The surface this binder covers is made of a beta strand, the tail that follows it, and a neighbouring patch of helix and loops. It belongs to an AsnC family transcriptional regulator from Rhizobium.

Target sequence: MKPIFVQLQCAPGRTYEVADAIYQTELVSELYSTSGEYDLLLKVYIKDEQDIGIFINDNIAKIPGIVRSLTTLTFQAF

Our starting minibinder, 73 residues long: RRFLNVEILSVREEEDVIIVEYVAIFDDGEIRGEARFYEDGRAQFALDNPYITVSEAEEIFEETREQVLELLQ

Here is the predicted structure of the unmutated complex.
Amino acid sequence: MKPIFVQLQCAPGRTYEVADAIYQTELVSELYSTSGEYDLLLKVYIKDEQDIGIFINDNIAKIPGIVRSLTTLTFQAF
Amino acid sequence: RRFLNVEILSVREEEDVIIVEYVAIFDDGEIRGEARFYEDGRAQFALDNPYITVSEAEEIFEETREQVLELLQ
């Protein structure tokens, strides 16, 4: 399993609603409120063979109040 | 579906990061993304809800890294 990071932009006034829904999925290991372009940062562990888009669509994107998302993977480049 | 190649669209250098736009080419489509390479050796690989696996993302990253290194030689 490897960690991925998902940033969510929420509709105005809906960030807490979205965060609560994500927390209740019990699928994320860490959830943070952030400033800037995105409102929430999620740390999620998924299997190497798991399709990222399917995971997000099935578990995250269907939550009302999400405007867009960005998924980041981290690597060691050297 | 099969990953075929990466095409580098742009490379931009800032103070401590190299920012790369890329297109990952599959036999049935393309995925556009961004990679950031930091001076301390960390890299970030950003994806807009891509329908790929983590293993596929690793393949795309490795090919992107190799091409960027060739460009910077």
């Amino acid at each position: 399993m490897k960690p991925i990071f998902v940033q969510l932009q929420c509709a105005p006034g809906r960030t807490y609603e979205v965060a609560d829904a994500i927390y209740q999925t019990e699928l994320v290991s860490e959830l943070y409120s952030t400033s800037g372009e995105y409102d929430l940062l999620l740390k999620v562990y998924i299997k190497d063979e798991q399709d990222i888009g399917i995971f997000i669509n099935d578990n995250i994107a269907k939550i009302p109040g999400i405007v867009r998302s960005l998924t980041t993977l981290t690597f060691q480049a050297f | 579906r099969r990953f075929l190649n990466v095409e580098i669209l742009s490379v931009r250098e800032e103070e401590d990061v190299i920012i790369v736009e890329y297109v990952a080419i599959f036999d049935d489509g393309e995925i556009r993304g961004e990679a950031r390479f930091y001076e301390d050796g960390r890299a970030q690989f950003a994806l807009d809800n891509p329908y790929i696996t983590v293993s596929e993302a690793e393949e795309i990253f490795e090919e992107t890294r190799e091409q960027v290194l060739e460009l910077l030689q």

All structures here are computed, so every effect on binding is a prediction rather than a measurement. Each candidate edits the current lead, the best binder so far.

## Candidate 1

Aspartate in place of Asn49 and asparagine in place of Tyr51: good idea or bad? Bad; predicted binding drops. Neither the start nor this loop variant settles convincingly on the target, so contacts cannot tell us why.

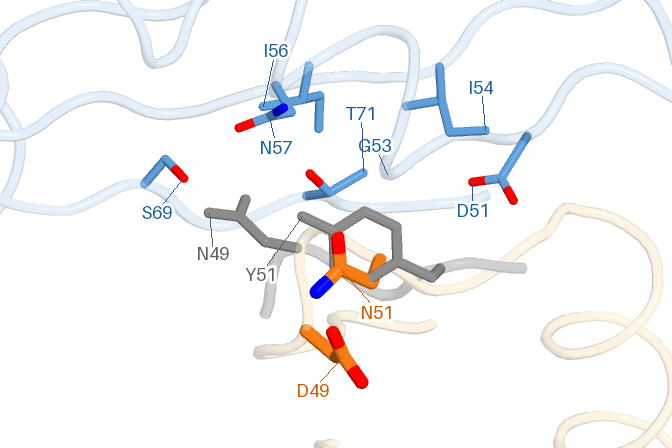
Aspartate for Asn49 and asparagine for Tyr51 near target Gly53 and Ile56, with old side chains gray, new ones orange and target residues blue. Dashes in these pictures mark polar contacts in a single prediction; some don't hold up in repeat predictions, and the text doesn't count them.

## Candidate 2

Would you expect asparagine in place of Leu47 and alanine in place of Thr53 to loosen the binder's hold? Yes, the modelled hold loosens. Again there is no reliable placement to interpret.

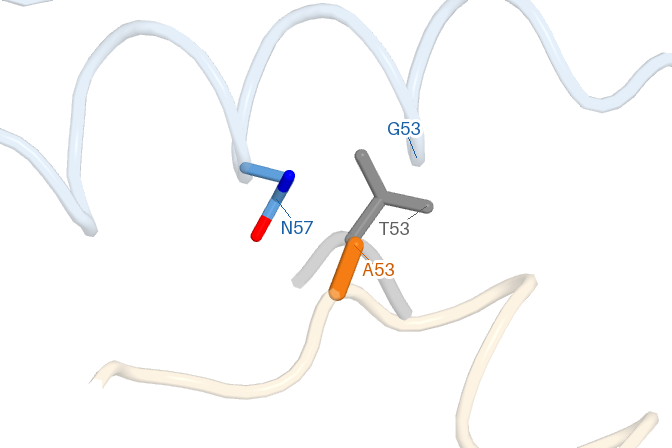
Alanine for Thr53 near target Gly53 and Asn57, with the old binder laid onto the new pose.

## Candidate 3

Would glutamate in place of Ala43 and aspartate in place of Ser55 improve on the current lead? No, they are a predicted setback. Both add negative charge, but with the docking uncertain, the cause stays open.

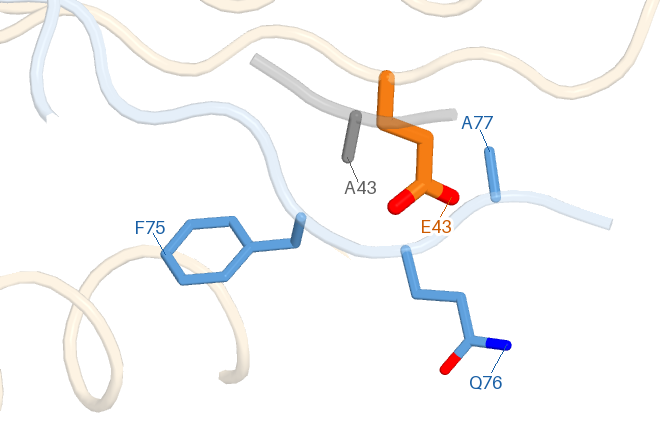
Glutamate for Ala43, with target Phe75, Gln76 and Ala77.

## Candidate 4

Does a binder with tyrosine in place of Ala43 and phenylalanine in place of Leu47 outperform the current lead? No, it is predicted to underperform. These rings on the binder's fourth strand still leave its position unresolved.

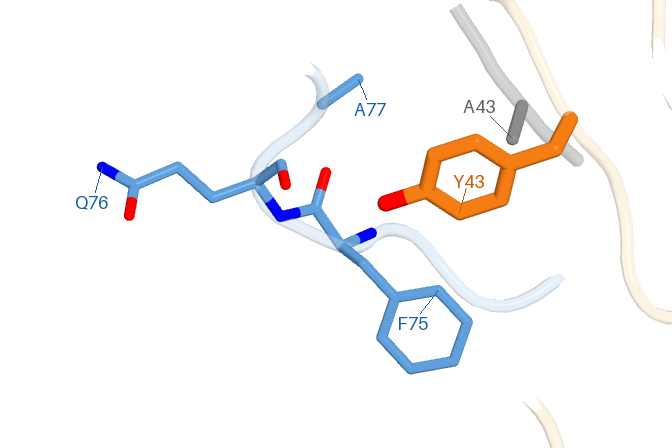
Tyrosine for Ala43, with target Phe75, Gln76 and Ala77.

## Candidate 5

Should we worry that tryptophan in place of Arg42 and leucine in place of Phe45 might wreck binding? No, predicted binding improves greatly, and this becomes the current lead.

The fourth strand now pairs with the target's strand. Binder Leu45 makes a backbone hydrogen bond with target Leu73 and rests against target Phe75, while binder Trp42 lies against target Phe75 and Gln76. Covering that aromatic ring plausibly helps, though neither edit can take sole credit.

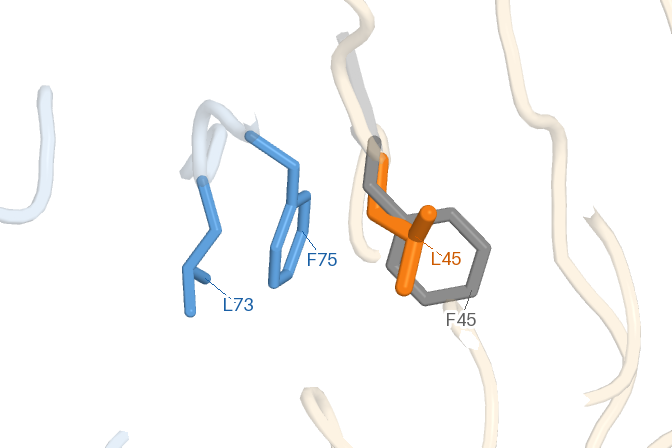
Leucine for Phe45, with target Leu73 and Phe75.

## Candidate 6

Glutamate in place of Asp48 and arginine in place of the binder's Ile52: good idea or bad? Bad; predicted binding falls sharply. Binder Asp48 has no lasting contact, but binder Ile52 bonds backbone to backbone with the target's own Ile52. After the edits, the whole placement becomes uncertain.

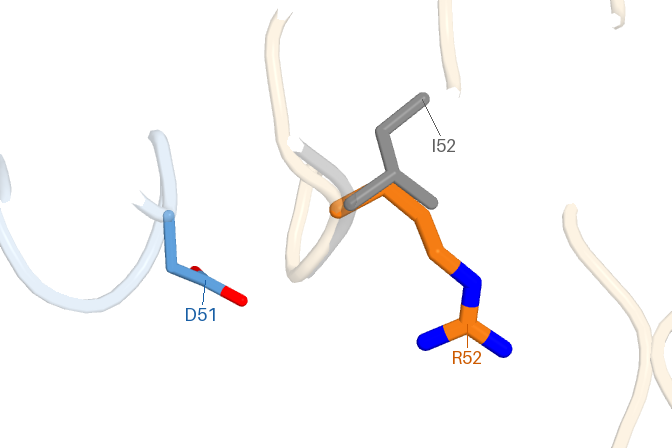
Arginine for binder Ile52, with target Asp51.

## Candidate 7

Would you expect serines in place of Ala46 and Leu47 to loosen the hold? No, the modelled hold tightens, and both join the current lead.

Where alanine only grazes the target, binder Ser46 meets target Leu70 and hydrogen bonds to target Thr72. Binder position 47 loses contact with target Leu73 but keeps its backbone bond to target Thr71. A small hydroxyl suits a threonine neighbour and may explain the gain, although the serines are not tested separately.

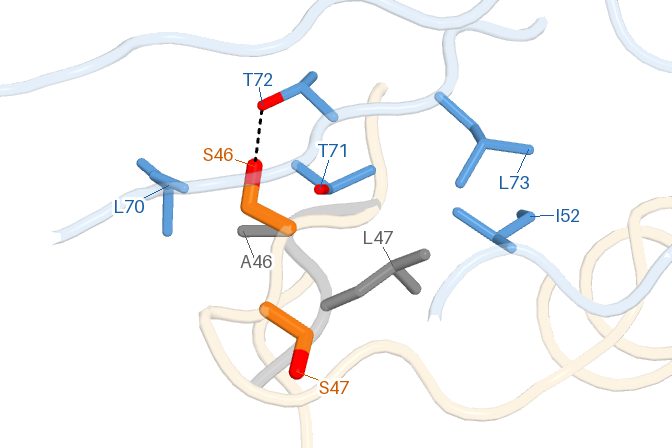
Serines for Ala46 and Leu47, with target Leu70 through Leu73.

## Candidate 8

Would leucine in place of Gln44, with glutamates in place of Leu45 and Asp48, give us a better binder? No, the prediction is a major setback.

Binder Leu44 adds contact with target Thr74, and binder Glu48 only brushes the surface. Binder Glu45 keeps its backbone bond but leaves target Phe75, and binder Phe61 loses target Ala77. A charge beside this hydrophobic patch is the likely cost, despite a new salt bridge between binder Glu58 and target Lys2.

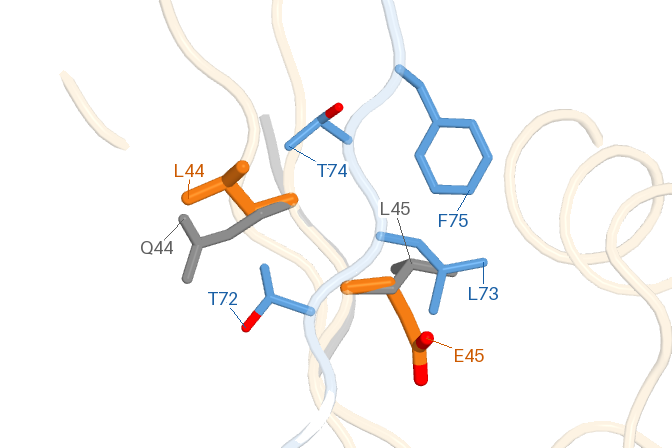
Leucine for Gln44 and glutamate for Leu45, with target Thr72 through Phe75.

## Candidate 9

Does valine in place of Pro50, with isoleucine in place of Leu69, outperform the current lead? No, its computed binding is far weaker. Binder position 50 keeps its backbone bond to target Gly53 but loses target Ile52 and Thr71, while binder position 69 lets go of target Phe78. Either loss of packing could matter.

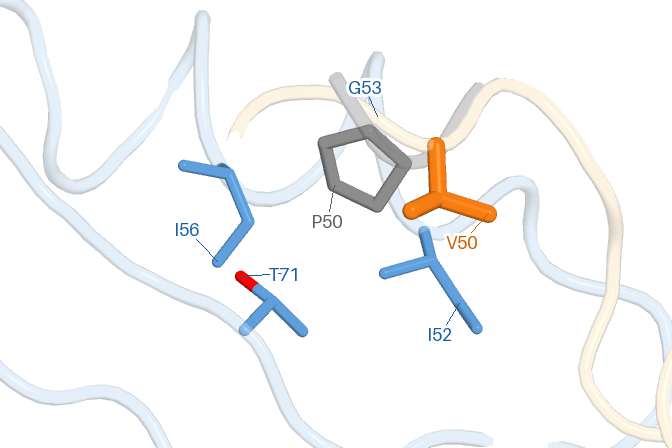
Valine for Pro50, with target Ile52, Gly53 and Thr71.

## Candidate 10

Should we worry about tyrosine in place of Leu45 and leucine in place of the binder's Ile52? Yes, binding is predicted to worsen greatly. Yet binder Tyr45 keeps leucine's partners, and binder Leu52 adds a hydrogen bond to target Asp51. The contacts do not explain the drop; perhaps the larger ring fits poorly.

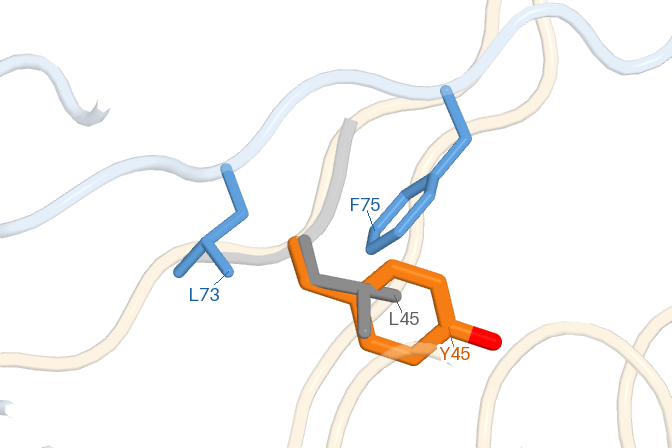
Tyrosine for Leu45, with target Leu73 and Phe75.

## Candidate 11

Phenylalanine in place of Leu45 and leucine in place of Pro50: good idea or bad? Bad; predicted affinity drops steeply. Binder Phe45 still reaches target Phe75, while binder Leu50 trades target Thr71 for Leu73. Both aromatic replacements at 45 fare poorly, suggesting leucine fits better, but each comes with another edit.

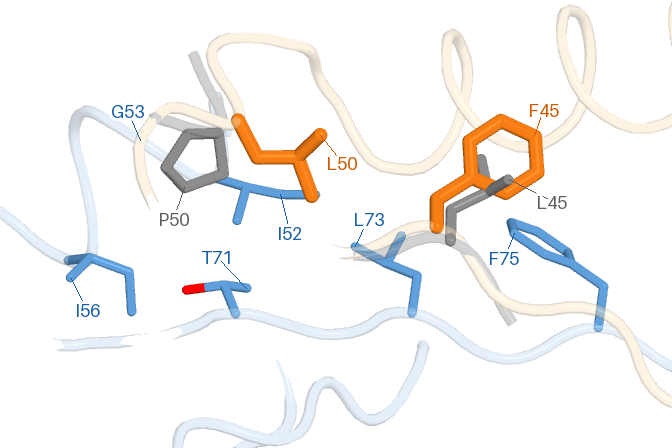
Phenylalanine for Leu45 and leucine for Pro50, with target Ile52, Leu73 and Phe75.

## Candidate 12

Would you expect leucine in place of the binder's Ile52 and serine in place of Ala57 to loosen the hold? Yes, it loosens in the model. Both positions keep their partners, but binder Val54 loses target Ile52. Serine also brings a hydroxyl against the oily target Leu73, which may be unfavourable.

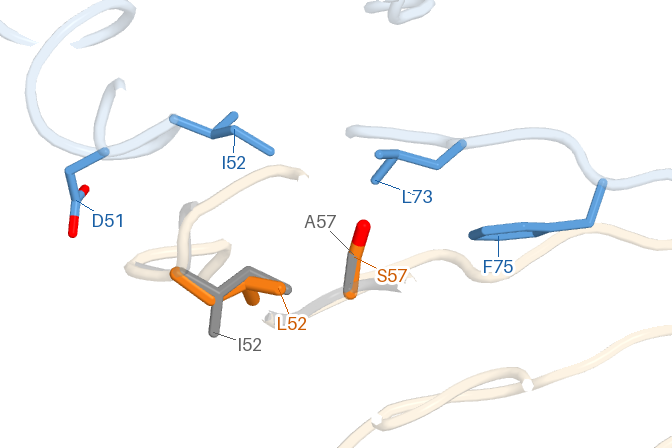
Leucine for binder Ile52 and serine for Ala57, with target Asp51, Ile52 and Leu73.

## Candidate 13

Would proline in place of Ala43 and serine in place of Thr53 improve on the current lead? No, they are a large predicted setback.

In the current lead, Ala43 bonds to the backbone of target Phe75, and Thr53 leans on target Glu49 and Gln50. The candidate has no dependable docking. Proline lacks an amide hydrogen, so disrupted strand pairing is a reasonable suspect.

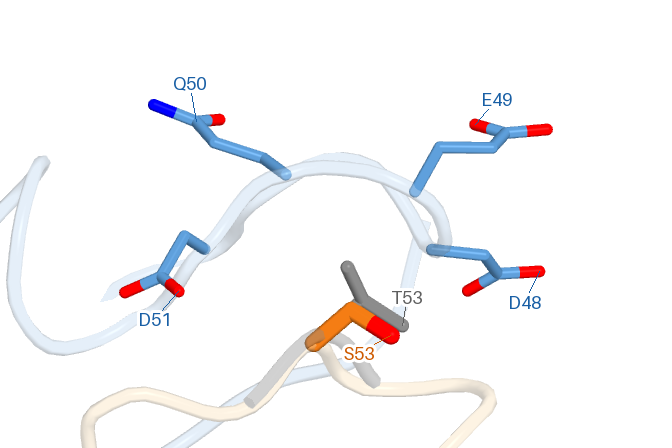
Serine for Thr53, with target Asp48 through Asp51.

## Candidate 14

Does aspartate in place of Ser47, with methionine in place of Arg65, outperform the current lead? No, it is expected to bind less well. The backbone bond to target Thr71 and the contact with target Ala77 both survive, and others appear elsewhere, leaving the decline unexplained.

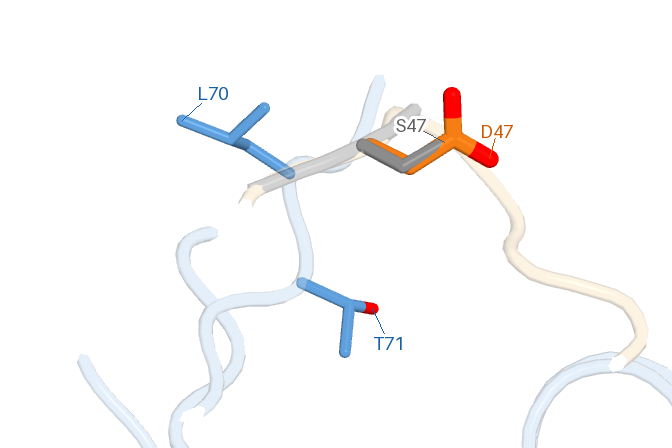
Aspartate for Ser47, with target Leu70 and Thr71.

## Candidate 15

Should we worry about glutamate in place of Asp48, arginine in place of Ile52 and isoleucine in place of Val54 in the binder? No, they are predicted to enhance binding, and all three enter the current lead.

Longer than aspartate, binder Glu48 forms a salt bridge with target Arg68, hydrogen bonds to target Tyr38 and meets target Leu70. Binder Arg52 keeps the backbone bond to target Ile52. Binder Ile54 stays against target Lys2 but exchanges target Asp48 and Ile52 for the hydrophobic Ile46 and Leu73.

The first two edits fare very poorly in candidate 6, so their value apparently depends on Ile54, the serines at 46 and 47, or both.

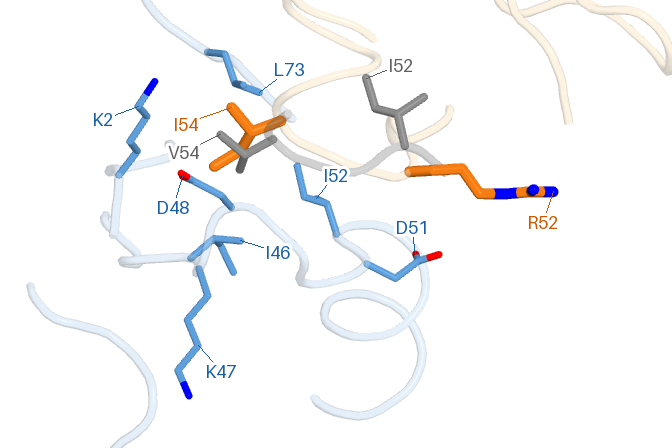
Arginine for binder Ile52 and isoleucine for Val54, with target Lys2, Ile46, Asp51 and Leu73.

## Candidate 16

Arginine in place of Trp42, phenylalanine in place of Ser47 and leucine in place of Arg52: good idea or bad? Neither, really. Predicted binding holds about steady, and the current lead stays.

Binder Arg42 only skims target Phe75 and Gln76, and binder Glu48 loses its polar partners. Meanwhile binder Phe47 gains target Leu73, binder Leu52 bonds to target Asp51, and binder Pro50 regains target Ile52 and Thr71. Gains and losses may cancel.

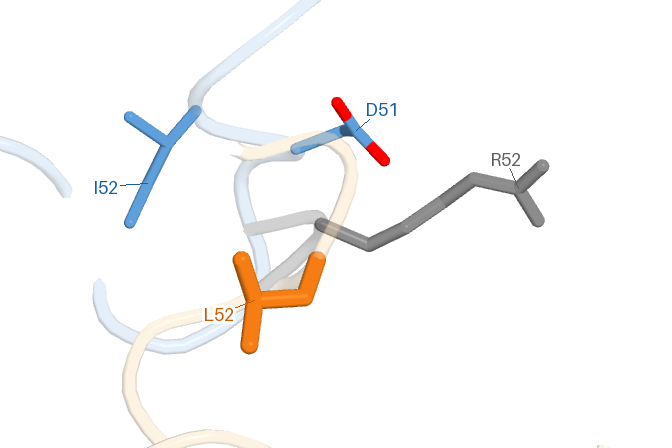
Leucine for Arg52, with target Asp51 and Ile52.

## What does this target want?

The best design overall is candidate 15, predicted to bind far better than the start, with moderate confidence in its modelled interface.

Final sequence: RRFLNVEILSVREEEDVIIVEYVAIFDDGEIRGEARFYEDGWAQLSSENPYRTISEAEEIFEETREQVLELLQ

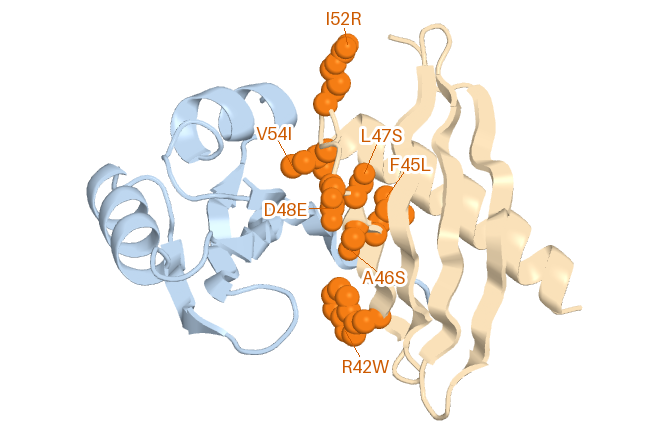
The final complex, with the target pale blue, the binder pale orange and side chains that differ from the start as orange spheres.

The predictions favor strand pairing, with binder positions 41, 43, 45 and 47 bonding to the target's backbone between Thr71 and Phe78. Binder Tyr51 and Arg52 add backbone bonds to target Gly53 and Ile52.

Around that framework, they favor hydrophobic cover for target Leu73 and Phe75, supplied by binder Leu45, Ile54, Ala57, Phe61 and Trp42, though the tryptophan appears replaceable when other edits compensate. Polar side chains suit places where a partner waits: serine at binder position 46 for target Thr72, and glutamate at 48 for target Arg68 and Tyr38, provided the surrounding residues let it reach.

They argue against proline at binder position 43, a charge or aromatic ring at 45, and replacing Pro50. Each warning comes from edits made in combination, so the blame on any single residue remains an inference.